# A Nanobody on the Helical Face of a Response Regulator Domain

An arginine projected from one helix of the target, within reach of all three binding loops of the starting nanobody. The target was a response regulatory domain-containing protein from Spirosomataceae, and the sequence used may represent just one domain of it. All structures here were computed, and every gain or loss of binding was a prediction rather than a measurement.

Target sequence: MKRVLIIDDEEDICILLQRYLSKNSMDVSYENTLTDGLTAIKRTKPDVVLLDNNLPDGLGINHINSIKTQFPEIKVYMISAYSSLQNEATQNGADRFIPKPFELSTIVNLIK

Starting nanobody: EVQLVESGGGLVQAGGSLRLSCVASGIPLDDLVIAWYRQPPGNERDWVATIYEDISIKADSVKGRFTVSRDNAKNTLYLQMNSLEPEDTATYYCWDYDNQIWGQGTLVTVSS

Residues are numbered sequentially along each chain, not by an antibody convention. The arginine, target Arg19, was hydrogen-bonded to the backbone of binder Asp31 in CDR1, lay against Val33 and CDR2's Tyr52, and formed a salt bridge with Asp98 in CDR3. At another part of the site, the nanobody's framework residues Trp47 and Tyr37 met target Pro101 and Glu103, respectively.

Each candidate was made from the incumbent, the best design up to that point, and compared with it.

## The loops around target Arg19

The first candidate combined Val33Trp/Ile57Trp/Tyr97His/Asp98Glu. On the target, Val33 had touched Arg19, Ile57 had covered Leu16, Tyr97 had rested on Tyr20 and Leu104, and Asp98 had paired with Arg19 and Lys23. Predicted affinity was far lower, and no reliable pose emerged. Two tryptophans may have been too bulky for positions already in contact with the helix, but the damage could not be assigned to any one change.

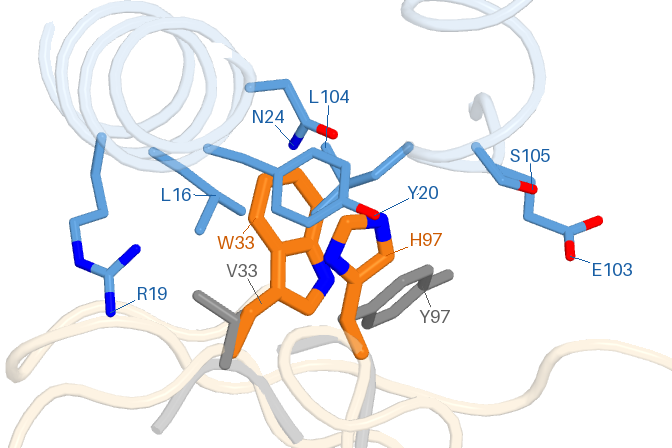
Tyr97His and Val33Trp, with the variant laid onto the earlier pose, near target Arg19, Tyr20 and Leu104; old side chains are gray, new ones orange and target residues blue. In every panel, a dashed line is a polar contact in that particular model; the description keeps to bonds found in a majority of the models.

Tyr52Phe/Lys58Tyr altered two CDR2 residues: Tyr52 lay across target Leu16 and Arg19, while Lys58 only grazed Pro101. The pair was computed to be unfavorable, and the binder's placement became uncertain. Either the lost hydroxyl or the exchange of a flexible cation for a ring could have been responsible.

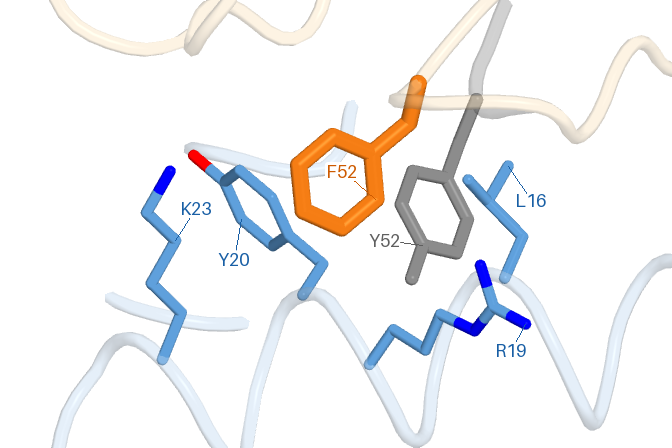
Tyr52Phe beside target Leu16, Arg19, Tyr20 and Lys23.

Asp31Glu/Leu32Ala/Tyr52Arg/Lys58Tyr revisited those two positions and added two in CDR1, where Asp31 had its backbone bond to target Arg19 and Leu32 brushed the same residue. The set was predicted to diminish binding severely, leaving no trustworthy model of the complex. An arginine at binder position 52 would have faced the target's own arginine, a plausible source of repulsion, although it was not tested alone.

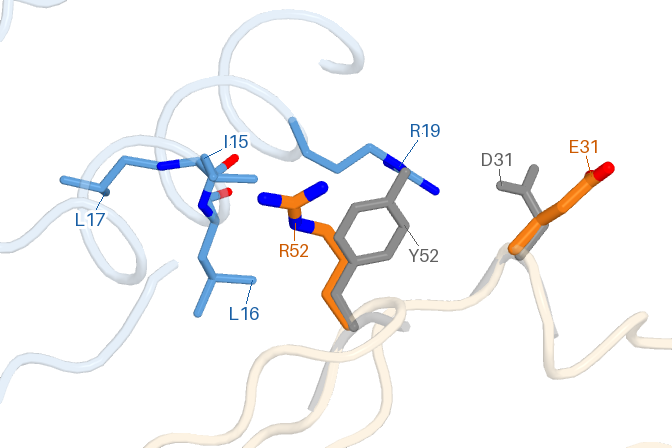
Tyr52Arg and Asp31Glu, with the variant superimposed on the earlier pose, near target Ile15, Leu16 and Arg19.

In Tyr52Asp/Ala59Phe, the ring over target Leu16 and Arg19 became a short acid, and an alanine at the fringe of target Pro101 became aromatic. Predicted affinity fell, and the pose was unresolved. Aspartate might have complemented the arginine's charge but would have offered the leucine little cover; the added phenylalanine may also have interfered.

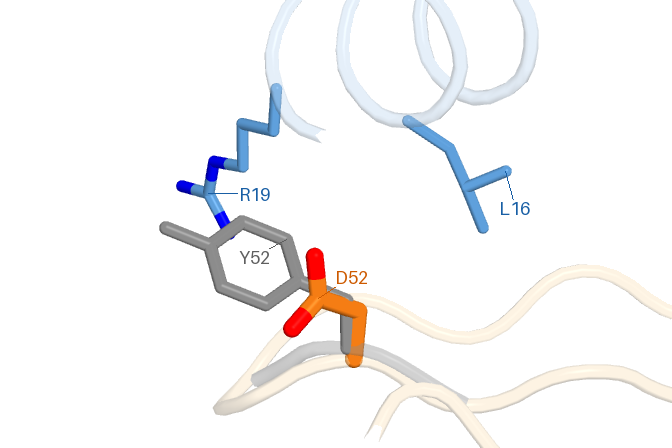
Tyr52Asp next to target Leu16 and Arg19.

Ile55Lys/Asp98Glu changed a CDR2 residue that sat on target Asp12 and Ile15, and lengthened the acid paired with Arg19 and Lys23. This was predicted to be highly damaging, with no dependable pose. Lysine may have suited the partly hydrophobic patch poorly, or the longer acid may have misplaced its charge.

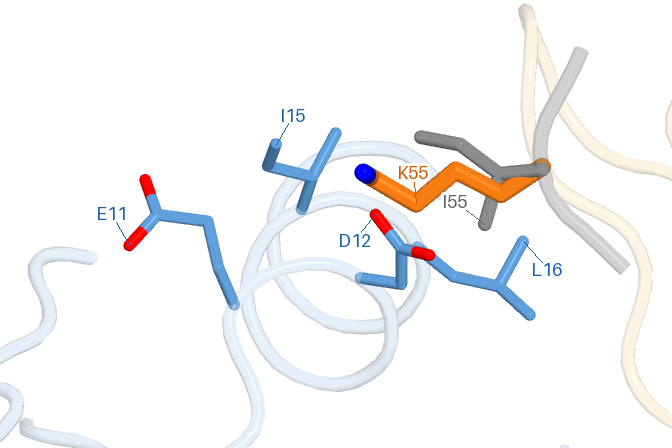
Ile55Lys, with the variant placed on the earlier pose, near target Glu11, Asp12, Ile15 and Leu16.

Tyr52Gly removed the side chain over target Leu16 and Arg19 and changed nothing else. It was computed to be strongly unfavorable, and the nanobody could not be placed with confidence. This isolated change suggested that the ring supplied important packing, though glycine could also have loosened the loop. The starting design remained the incumbent.

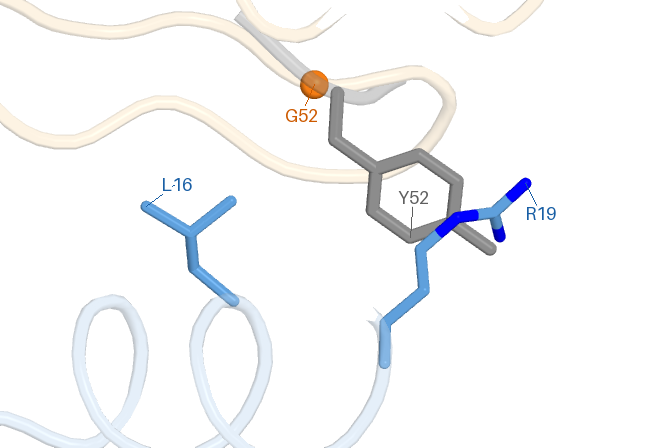
Tyr52Gly opposite target Leu16 and Arg19.

## CDR3 and the turn at target Leu104

Tyr97Asp replaced the CDR3 ring that rested on target Tyr20 and Leu104 with a small acid. Predicted affinity was far higher, and this candidate became the incumbent. Asp97 hydrogen-bonded to the backbone of target Leu104 and Ser105 and to the serine's side chain. These residues begin a helix, where backbone NH groups lack their usual partners and the helix dipole favors negative charge. Capping that helix end probably outweighed the nearby like charge of target Glu103.

The wider interface shifted too. Binder Val33 reached target Leu104, Tyr52 reached Tyr20 and Ile55 reached Leu16, while Tyr37 lost its contact with Glu103.

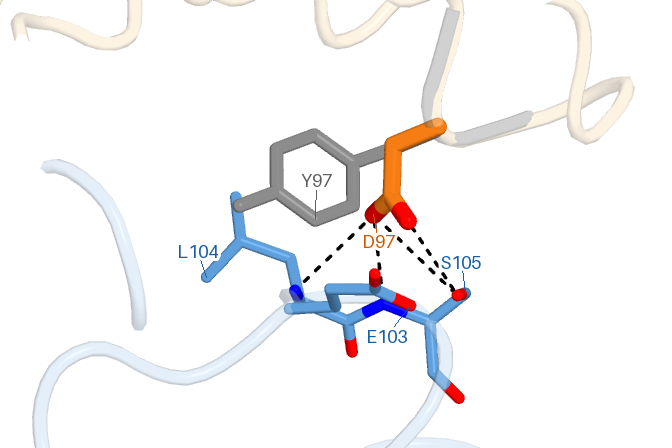
Tyr97Asp, with the old binder laid onto the new pose, at target Glu103, Leu104 and Ser105.

Asp31Val/Asp97Ser exchanged that capping acid along with Asp31, whose backbone now bonded to target Lys23. The combination was predicted to diminish binding sharply. Val31 made no lasting contact, and Ser97 bonded to target Glu103 instead of the helix end. New links from binder Glu53 to target Lys23 and from Trp95 to Glu103 evidently did not compensate. Loss of the cap was a likely cause, though the CDR1 change may have contributed.

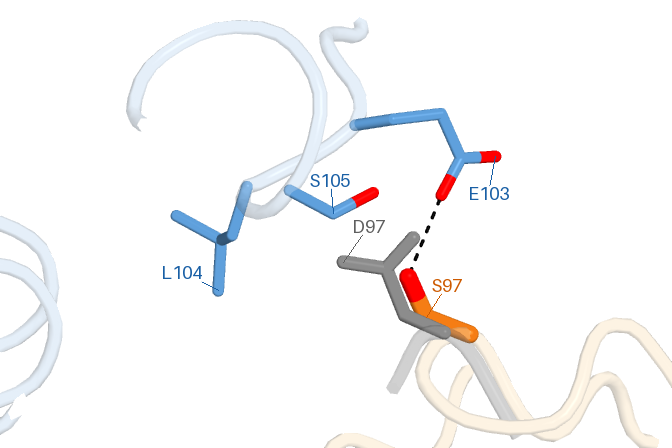
Asp97Ser beside target Glu103, Leu104 and Ser105.

Thr50Asn/Asp98Leu involved a CDR2 threonine in marginal contact with target Leu16 and the CDR3 aspartate that by then hydrogen-bonded to Tyr20. Predicted affinity dropped steeply, and no convincing pose was found. Leucine could not have kept that side-chain bond, but its effect was inseparable from that of the asparagine.

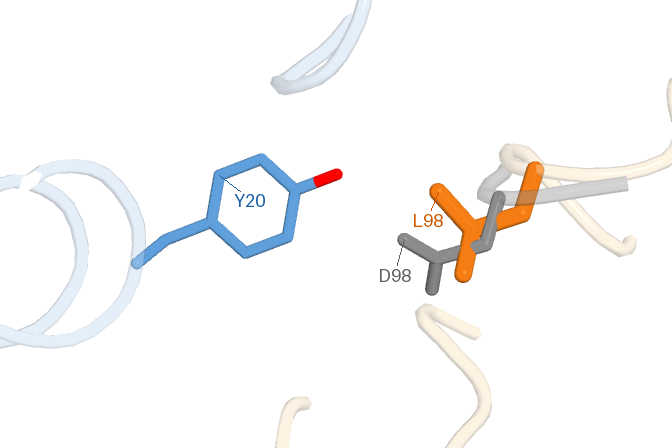
Asp98Leu next to target Tyr20.

Thr50Asn/Asp97Asn paired the same change near target Leu16 with an amide in place of the acid bonded to Leu104 and Ser105. The result was computed to be very unfavorable, again without a credible pose. A weakened cap, a poor fit at position 50, or both could have accounted for it.

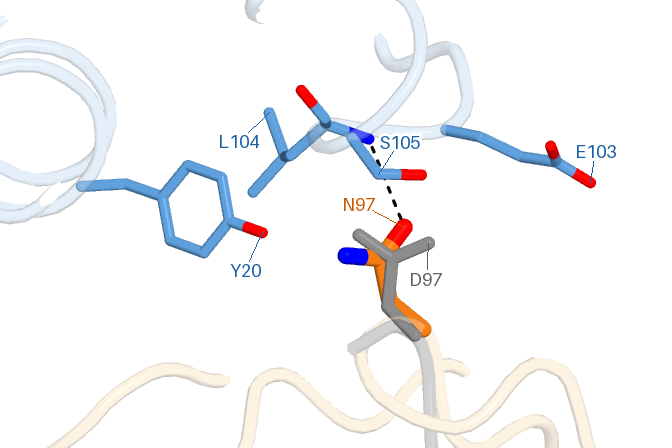
Asp97Asn among target Tyr20, Glu103, Leu104 and Ser105.

## The two flanks: target Ile15 and Ser105

Ile55Glu put an acid where the binder's isoleucine lay on target Ile15, Leu16 and Arg19. Predicted affinity was lower. The glutamate kept those contacts and even added a salt bridge to Arg19. Presumably the cost of stripping water from a carboxylate beside two aliphatic residues exceeded the return from an ion pair.

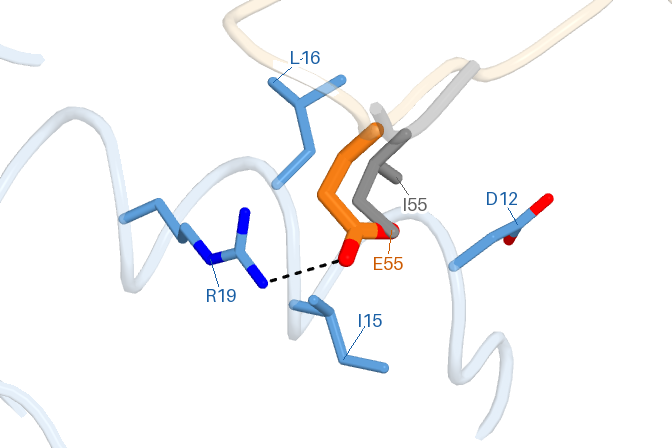
Ile55Glu against target Asp12, Ile15, Leu16 and Arg19.

Asp97Asn was then examined alone, at the residue bonded to target Leu104 and Ser105 and close to Glu103. It was predicted to be damaging. Asn97 only skimmed the target from Phe102 to Ser105, although binder Tyr37 gained a contact with Pro101. Asparagine nearly matches aspartate in shape and would have relieved repulsion from Glu103, so the loss pointed to the charged carboxylate as the basis of the cap. The larger loss with Thr50Asn present suggested that change carried a cost of its own.

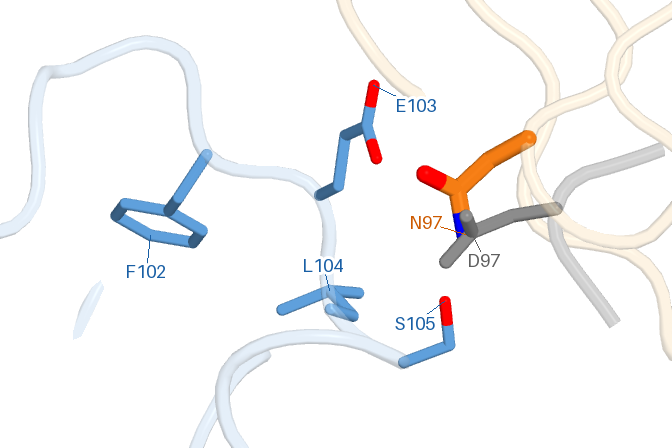
Asp97Asn alongside target Phe102, Glu103, Leu104 and Ser105.

Val33Ala/Ile55Val trimmed two hydrophobic residues, the first in contact with target Tyr20 and Leu104, the second with Ile15, Leu16 and Arg19. The pair was predicted to boost binding and was carried forward in a new incumbent. Ala33 still met Tyr20, and Val55 retained the isoleucine's partners. Smaller side chains may have let the surfaces settle together, but the contacts did not explain the gain or show which change produced it.

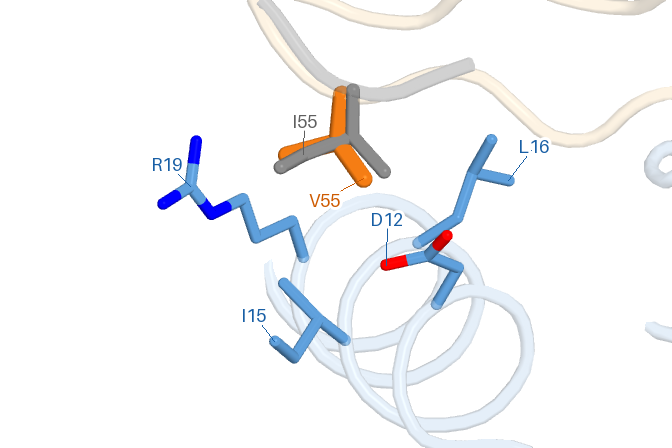
Ile55Val facing target Asp12, Ile15, Leu16 and Arg19.

## CDR2 and CDR3 across the site

Val55Phe/Ile57Leu/Trp95Tyr/Asp97Arg touched both flanks. Val55 had lain on target Ile15, Leu16 and Arg19, and Ile57 on Asp12, Ile13 and Leu16; Trp95 had been at the edge of Glu103, and Asp97 had capped the helix. Predicted affinity was much lower, and the binding geometry was left in doubt. Arginine might have attracted Glu103, but it could not have accepted hydrogen bonds from the backbone NH groups. Crowding by Phe55 was another possible cause.

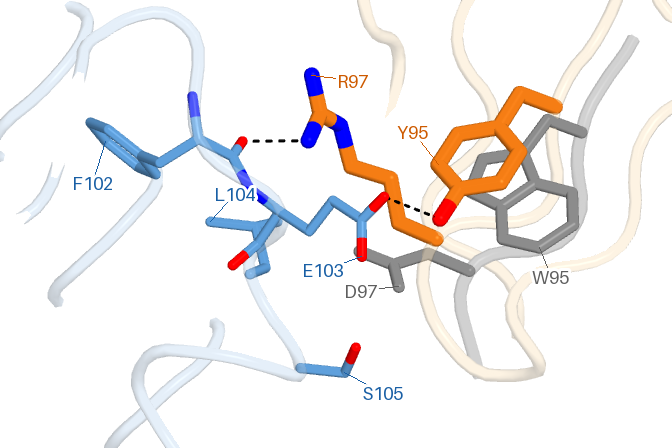
Asp97Arg and Trp95Tyr near target Phe102, Glu103, Leu104 and Ser105.

Ile34Leu/Tyr52Phe/Ser56Ala/Gln100Lys spanned all three loops. Ile34 had no persistent target contact, Tyr52 covered target Leu16, Arg19, Tyr20 and Lys23, Ser56 lightly touched Asp12 and Leu16, and Gln100 hydrogen-bonded to Ser105. Together the changes were predicted to be advantageous, and the candidate took over as incumbent.

Lys100 kept the bond to target Ser105 and added a salt bridge to Glu103, plausibly offsetting the repulsion between that glutamate and binder Asp97. Phe52 stayed on target Arg19, Tyr20 and Lys23, Ala56 remained peripheral, and Leu34 made no steady contact. Binder Thr50 and Trp95 came to rest on Leu104 and Glu103, respectively. No single change could be credited, but the hydroxyl at position 52 appeared dispensable here. The earlier loss with Tyr52Phe may have reflected its partner Lys58Tyr or the different pose.

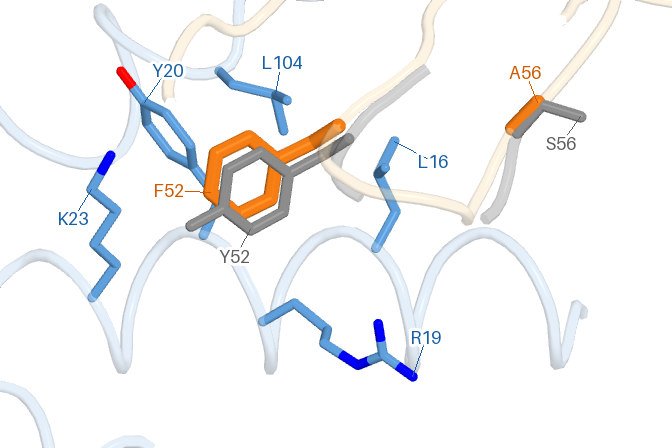
Tyr52Phe and Ser56Ala by target Leu16, Arg19, Tyr20, Lys23 and Leu104.

Ile57Met offered a more flexible chain where isoleucine contacted target Asp12, Ile13 and Leu16. It was predicted to be tolerated, with essentially no change in binding, and the incumbent stayed. Met57 kept Ile13 and Leu16 and traded Asp12 for Phe102, while binder Trp95 gained a hydrogen bond to target Glu103. One aliphatic side chain seemed to cover this patch about as well as the other.

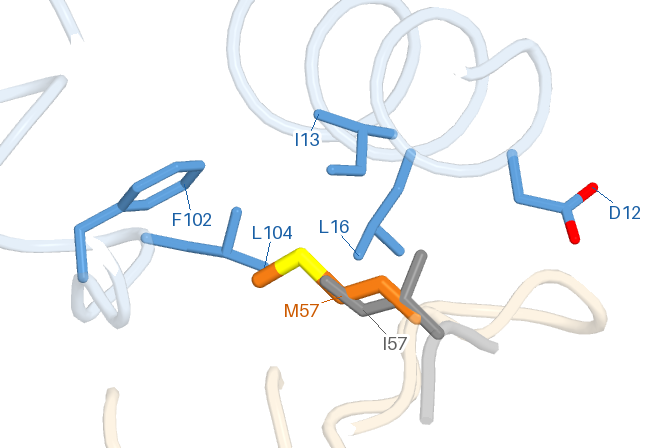
Ile57Met among target Asp12, Ile13, Leu16, Phe102 and Leu104.

## What the site asked of a binder

The best design overall carried Val33Ala/Ile34Leu/Tyr52Phe/Ile55Val/Ser56Ala/Tyr97Asp/Gln100Lys. Its interface was modelled with confidence, and its predicted affinity was far higher than that of the starting nanobody.

Final sequence: EVQLVESGGGLVQAGGSLRLSCVASGIPLDDLALAWYRQPPGNERDWVATIFEDVAIKADSVKGRFTVSRDNAKNTLYLQMNSLEPEDTATYYCWDDDNKIWGQGTLVTVSS

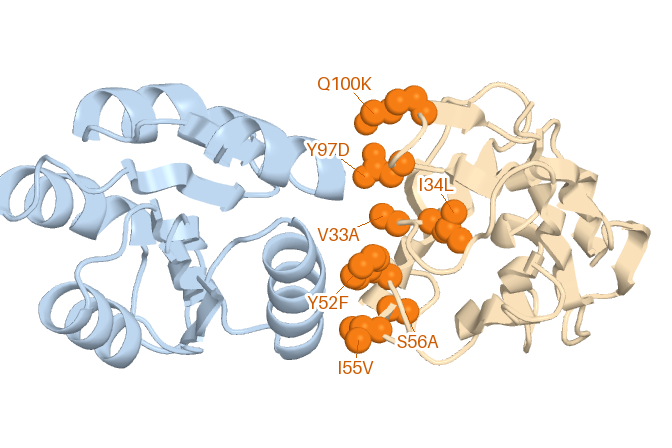
The whole final complex, with the target pale blue, the binder pale orange and side chains that differ from the start as orange spheres.

Most clearly, the predictions favored aspartate at binder position 97, capping the helix at target Leu104 and Ser105. Beside it, the best design placed Lys100 and Trp95 against target Glu103, with framework Trp47 on Pro101.

Along the other helix, they favored an aromatic ring at binder position 52, over target Arg19, Tyr20 and Lys23, and modest aliphatic side chains: alanine at 33 against Tyr20 and Leu104, valine at 55 on Ile15 and Leu16, and isoleucine or methionine at 57 on Ile13 and Leu16. Polar contacts bordered this core, with binder Glu53 and Asp54 paired with target Arg19, the Asp31 backbone bonded to Lys23, and Asp98 bonded to Tyr20.

The predictions argued against neutralizing Asp97, removing the ring at 52, or placing an acid at 55, even one that formed a salt bridge. Large aromatics at 33, 55 or 57 and replacements of Thr50 or Asp98 also warranted caution, although these appeared only in combinations computed to be unfavorable.